A small serine on a helix of the target, an anti-sigma factor antagonist, sits where the CDR2 and CDR3 loops of a designed nanobody meet. Acidic side chains lie along the helix on either side of it, and the target's first strand runs nearby.

Target sequence: MHIRGDHAELTVGGSLDVRSAADARTVLHSALDEGAGDLVLDLSDLAALDATGLGVIMGAHRQAGRCGRRLVLRNVPPQMQRLLVATRLHRILAIEGGIRATPL

Starting nanobody: EVQLVESGGGVVQPGGSLRLSCAASGFTISSYSMYWYRQAAGIERELIASIFSSGGTLYVDSVKGRFTISRDNSENTMYLQMNSLRAEDTGLYYCAKTPSGRFVFGGNGDKDIEVWGQGTLVTVSS

Modelled complex:
């Protein structure tokens, strides 16, 4: 797993799962503590996600709300989009461009 | 002028301990994310430990449980406590900082580093 960016935008790549969850929580919490407005998570490099990793995203969503901020997901991979729909979390999470990009 | 100066490197037996210091000047250390990198001969520098402005800490797997990053804000100094040292820990150790609000974890974050120290040599040898 790798994470890089700033308090307004982070890119998350690799695997967000049970093994990386604690590290991901630490970075996301640190980024949320120091900014204002939206925190964008760019997921274009995300290769794998499990239920624990989804819990990290939901925890960050709740933490953002407590800080008066909003978590926004960008470039959500197709596999993650399916998981968000199946769990109905697409109704809760802010997703840039919505759940399914229109084909061009 | 922003500067980082490492100290505390030396020669130590396997299983031994060292504490590295990174004295910062020109900025308040607690307002930034700070990092330790190391470089073994013939290998690219690798990120091994991070301390964020929030106080959160992260480590790569090869040093987890053995190394501890910390800071003393009254001394404007970051530390790396290295315990249970092994031959593969031999190398140049650098402290580094990113610009305000910038975070790096995992992978090689060299492009994001704003200021590097000159390095302090750690040799683990029997």

All structures here are computed, and each change in binding is a model's assessment of the interface, not a measurement. Residues are numbered sequentially along each chain, not by an antibody scheme.

At the start, the nanobody's Phe52, Ser54 and Phe103 gather around that serine, Ser30. CDR2 covers the helix, while CDR3 makes backbone hydrogen bonds to the target's Ile3, Gly5 and His7. Each trial mutates the parent, meaning the best nanobody so far, and is compared with it.

## Trial 1: Arg102Asn

Arg102Asn, in CDR3, is predicted to impair binding. Arginine rests against the target's Gly5, close to the like-charged Arg4, whereas asparagine only grazes Gly5 and Asp6. The lost packing seems to outweigh any relief from repulsion, so Arg102 stays.

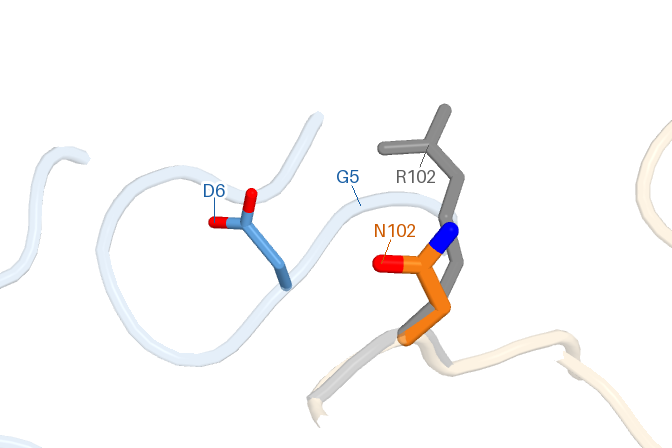
Arg102Asn, with the old side chain in gray, the new one in orange, and the target's Gly5 and Asp6 in blue. Throughout, dashed lines are the polar contacts of just the one model drawn; the text goes by what most predictions agree on, which may be fewer bonds.

## Trial 2: Phe52Leu

Predicted binding hardly changes with Phe52Leu in CDR2. The phenyl ring covers the target's Thr26, Val27 and Ser30, while leucine reaches only Ser30. A smaller hydrophobic contact apparently suffices, but the parent keeps phenylalanine.

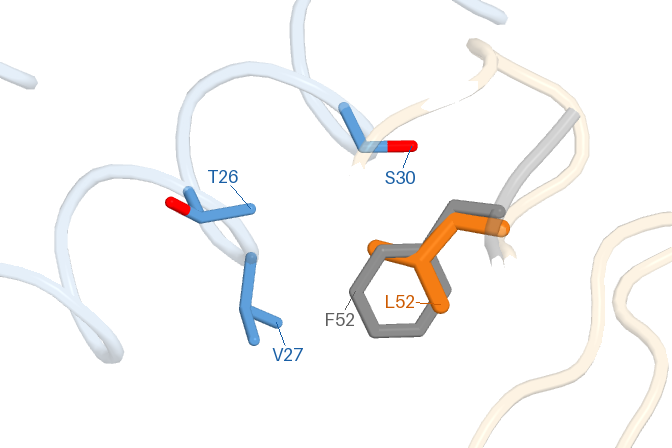
Phe52Leu beside the target's Thr26, Val27 and Ser30.

## Trial 3: Leu58Asn

The model expects Leu58Asn, also in CDR2, to impair binding. Leucine lies against the target's Asp23 and Thr26. Asparagine still meets Thr26 but swaps the Asp23 packing for a hydrogen bond, probably a poor trade for nonpolar surface. New contacts from the binder's Phe103 to Glu34 and Phe105 to Val27 do not rescue it.

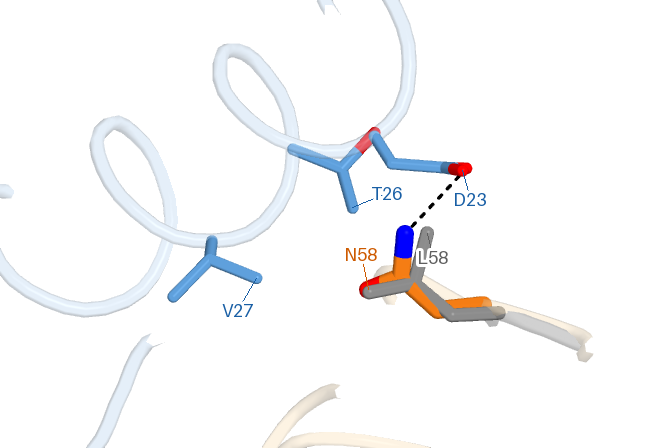
Leu58Asn with the target's Asp23, Thr26 and Val27.

## Trial 4: Phe52Trp

Phe52Trp impairs predicted binding. Tryptophan holds on to the target's Val27 but loses Thr26 and Ser30. The binder's Ser54 and Phe103 also stop packing against Ser30, and its Lys111 comes near the target's positive Arg4. The larger ring may disturb how both loops sit.

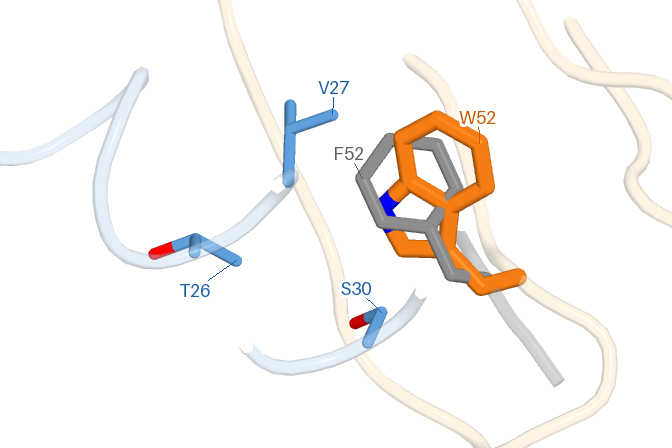
Phe52Trp next to the target's Thr26, Val27 and Ser30.

## Trial 5: Thr57Ser

Thr57Ser leaves modelled binding about the same and is not kept. Either side chain at this CDR2 position only brushes the target's Thr26, so threonine's methyl group appears to contribute little.

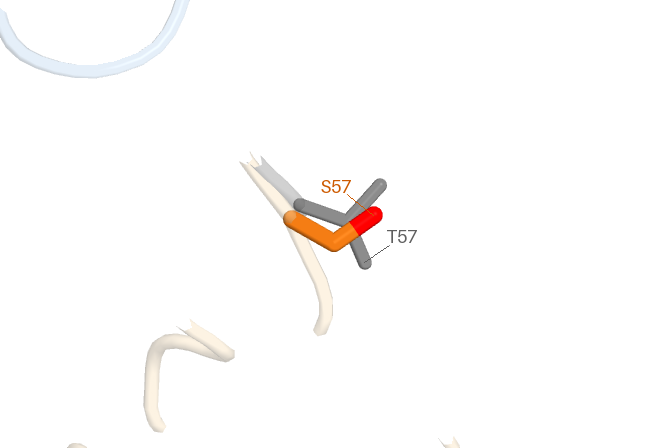
A close view of Thr57Ser.

## Trial 6: Thr57Leu and Asn108Ser

Together, Thr57Leu and Asn108Ser make little difference to predicted binding. Leucine skims the target's Thr26 just as threonine does, and position 108 in CDR3 has no lasting target contact in either form. Neither mutation is carried forward.

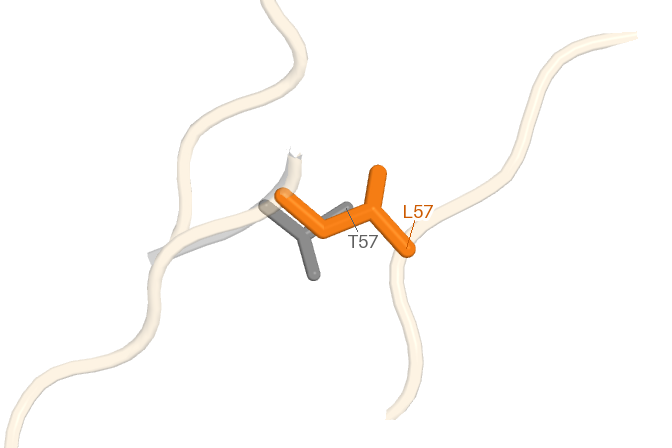
A close view of Thr57Leu.

## Trial 7: Asp112Trp

Asp112Trp, in CDR3, is expected to impair binding. Aspartate forms a salt bridge with the target's Arg4, which tryptophan replaces with packing. Aromatic rings can pair well with arginine, but here the opposite charge seems more valuable, even though the binder's Phe103 gains contact with Glu34.

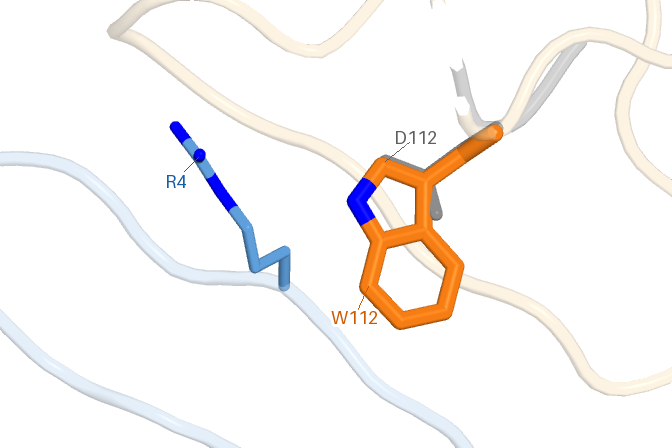
Asp112Trp beside the target's Arg4.

## Trial 8: Gly101Arg

With Gly101Arg, computed binding is impaired. This CDR3 glycine makes a backbone hydrogen bond with the target's His7, while arginine leans on His7 without that bond. Glycine may permit a close approach or loop shape that a long side chain hinders.

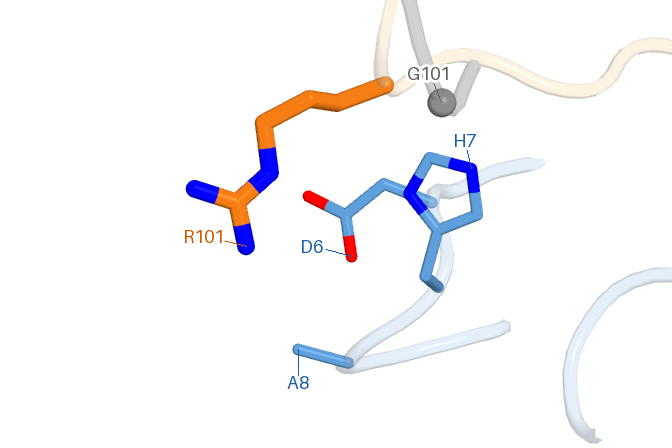
Gly101Arg with the target's Asp6, His7 and Ala8.

## Trial 9: Gly106Ser

The prediction for Gly106Ser is impaired binding. The CDR3 glycine only lightly touches the target's Met1 and His2, and the mutant cannot be placed reliably on the target. The loop may need glycine's flexibility, but the contacts cannot establish that.

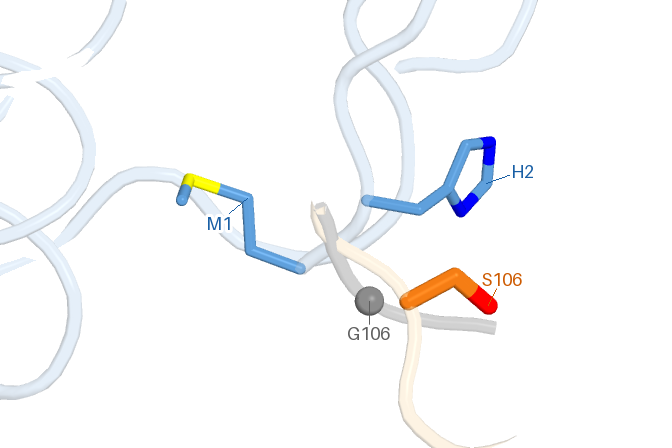
Gly106Ser with the target's Met1 and His2.

## Trial 10: Phe52His and Phe103Tyr

Combining Phe52His with Phe103Tyr is predicted to impair binding. Histidine retains the target's Ser30 but loses Thr26 and Val27. Tyrosine preserves the backbone bond to Gly5 and the packing against Asp6, His7, Leu10, Ser30 and Ala31, and adds packing and a hydrogen bond with Glu34. The binder's Asp61 also nears the target's like-charged Asp23. Neither mutation is tested alone, so neither can take the blame.

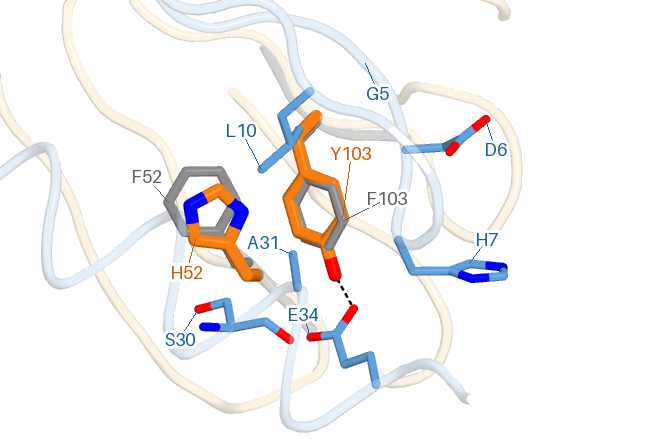
Phe103Tyr and Phe52His, with target residues including Gly5, His7, Leu10, Ser30 and Glu34.

## Trial 11: Ser54Asn

Ser54Asn, in CDR2, is predicted to improve binding, and this variant replaces the starting design as the parent. Like serine, asparagine packs against the target's Ser30 and hydrogen-bonds to it. The longer side chain also bonds to Asp33. Reaching a new partner without giving up the old one is the likely benefit.

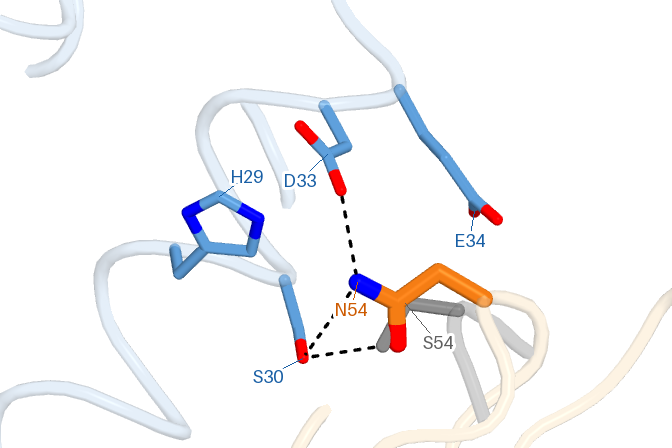
Ser54Asn among the target's His29, Ser30, Asp33 and Glu34.

## Trial 12: Leu58Gln

Leu58Gln greatly impairs modelled binding. Glutamine maintains contact with the target's Thr26 but replaces leucine's packing against Asp23 with a hydrogen bond to that residue's backbone. Together with the asparagine result, this suggests that a polar amide here cannot repay the cost of shedding its water.

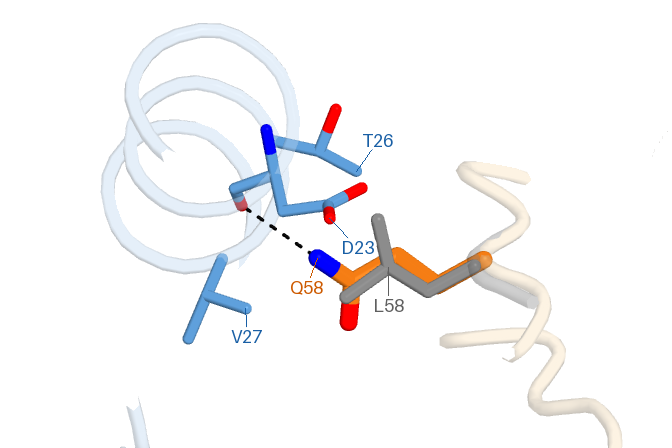
Leu58Gln near the target's Asp23, Thr26 and Val27.

## Trial 13: Gly109Thr

Computed binding holds steady with Gly109Thr, and the parent is unchanged. This CDR3 glycine has no consistent target contact, and threonine just reaches Arg4. The binder's Asn54 also settles against Asp33, with no evident benefit.

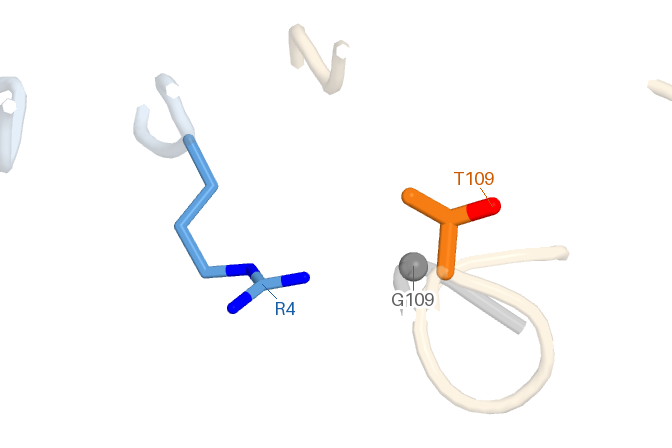
Gly109Thr and the target's Arg4.

## Trial 14: Asp112Trp with Asn54 present

On the parent carrying Asn54, Asp112Trp again impairs predicted binding. The salt bridge to the target's Arg4 gives way to packing, as before. Seeing this in both backgrounds strengthens the case for a negative charge here.

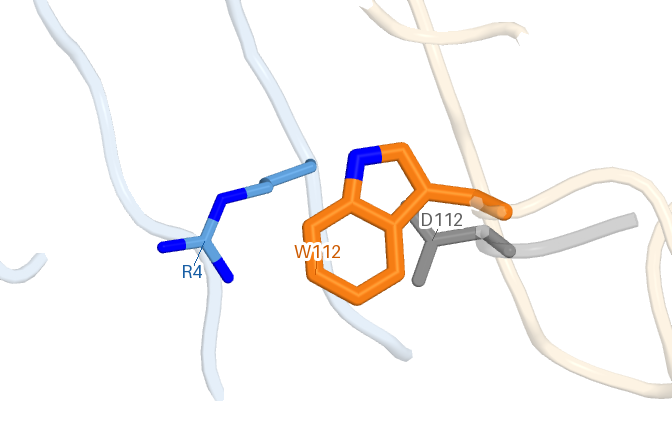
Asp112Trp next to the target's Arg4.

## Trial 15: Ser33Asn

The model expects Ser33Asn, in the binder's CDR1, to improve binding, so it joins Asn54 in the parent. Neither serine nor asparagine makes a persistent contact with the target, which leaves the gain unexplained.

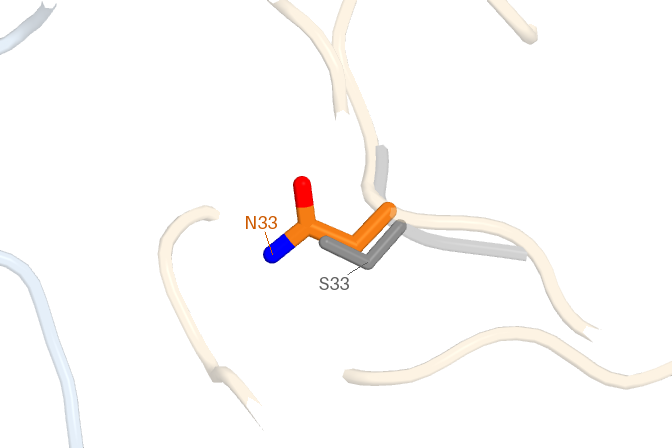
A close view of Ser33Asn.

## Trial 16: Phe52Pro

Binding is predicted to be impaired by Phe52Pro. In the current parent, phenylalanine lies against the target's Val27 and Ser30, whereas proline scarcely reaches Ser30. The binder's Phe103 picks up packing with Gly5 and Leu10, but that apparently cannot offset the missing ring or proline's constraint on the backbone.

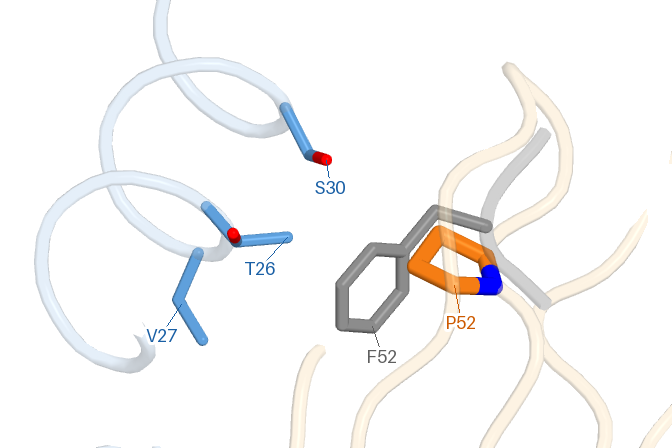
Phe52Pro with the target's Thr26, Val27 and Ser30.

## Trial 17: Ser53Ile

Ser53Ile, in CDR2, has little effect on computed binding and is not adopted. A hydrogen bond to the target's Glu34 becomes a packing contact, and the binder's Gly101 regains its backbone bond to His7, which the current parent lacks. These changes may balance out.

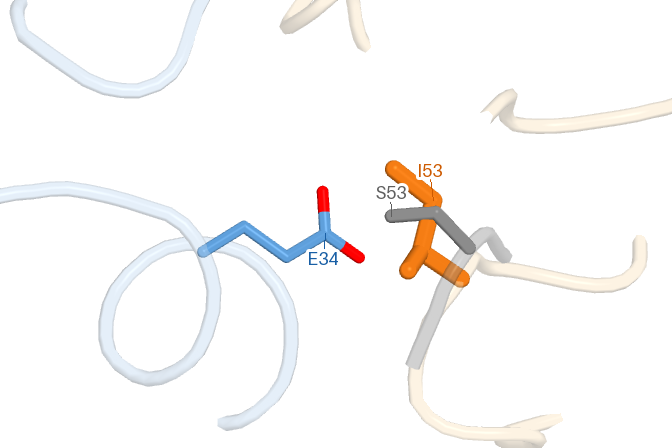
Ser53Ile beside the target's Glu34.

## Trial 18: Phe52Tyr

Phe52Tyr is predicted to bind about as well as the parent. Both rings rest against the target's Val27 and Ser30, and the added hydroxyl finds no hydrogen-bond partner on the target. Phenylalanine stays.

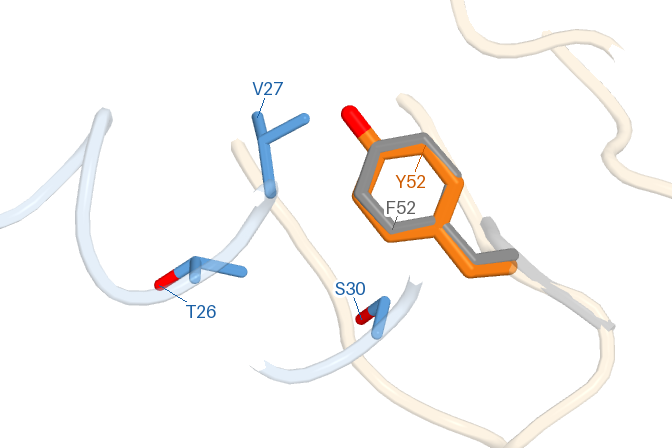
Phe52Tyr near the target's Thr26, Val27 and Ser30.

## Trial 19: Gly56Ala and Ser100Lys

Gly56Ala and Ser100Lys together improve predicted binding, and both are kept. In CDR2, glycine grazes the target's Ser30, and alanine brushes Thr26 as well. Position 100 in CDR3 has no stable target contact before or after. Such faint changes do not explain the gain, and neither mutation can be credited alone.

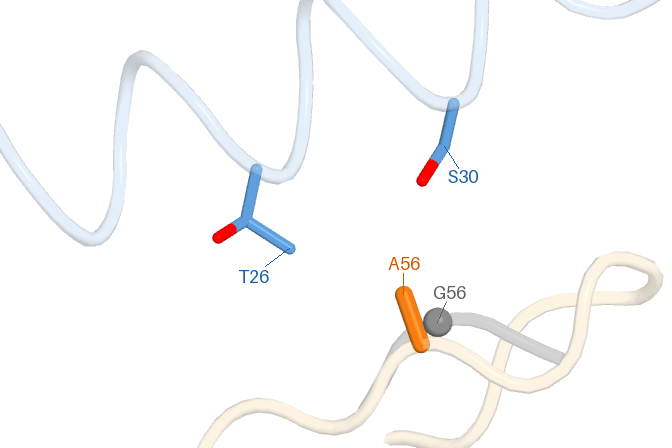
Gly56Ala with the target's Thr26 and Ser30.

## The resulting design

The best design carries Ser33Asn, Ser54Asn, Gly56Ala and Ser100Lys. Its predicted binding is far better than that of the starting nanobody, and its interface is modelled with confidence.

Final nanobody: EVQLVESGGGVVQPGGSLRLSCAASGFTISSYNMYWYRQAAGIERELIASIFSNGATLYVDSVKGRFTISRDNSENTMYLQMNSLRAEDTGLYYCAKTPKGRFVFGGNGDKDIEVWGQGTLVTVSS

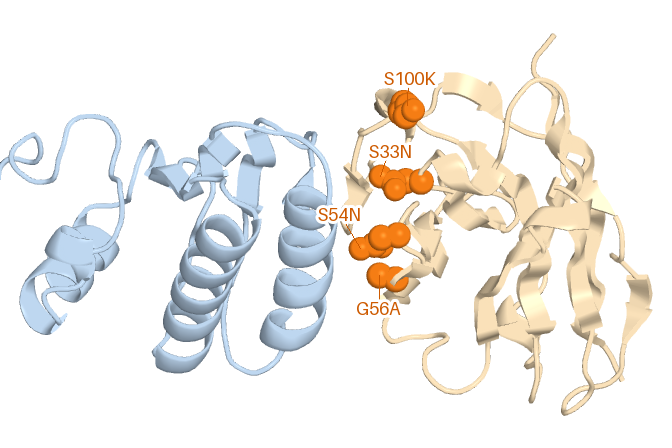
The final complex, with the target in pale blue, the binder in pale orange, and side chains that differ from the start as orange spheres.

## What this target wants

Along the target's first strand and adjoining loop, the predictions favor backbone pairing supported by aromatic packing. The binder's Phe103 bonds to Gly5 and lies against Asp6, His7, Ser30 and Ala31, while Phe105 bonds to Ile3 and meets Met1, Asp23 and Val27. The binder's Asp112 supplies a negative charge opposite Arg4, and its Arg102 covers Gly5.

On the helix, they favor nonpolar leucine at binder position 58 against Asp23 and Thr26, and asparagine at 54 to link Ser30 with Asp33. Position 52 suits a moderately large, mostly hydrophobic side chain that reaches Ser30, with phenylalanine, leucine and tyrosine faring alike. The framework's Lys64 forms a salt bridge with Asp23, though no trial tests it, and the hydrogen bond from Ser53 to the target's Glu34 appears replaceable. The binder's Asn33 and the Ala56 and Lys100 pair are also favored, for reasons the contacts do not reveal.

The predictions argue against polar amides at 58, tryptophan or proline at 52, and His52 combined with Tyr103. In CDR3, they disfavor replacing Gly101 with arginine or Gly106 with serine, shortening Arg102 to asparagine, and trading the Asp112 salt bridge for aromatic bulk.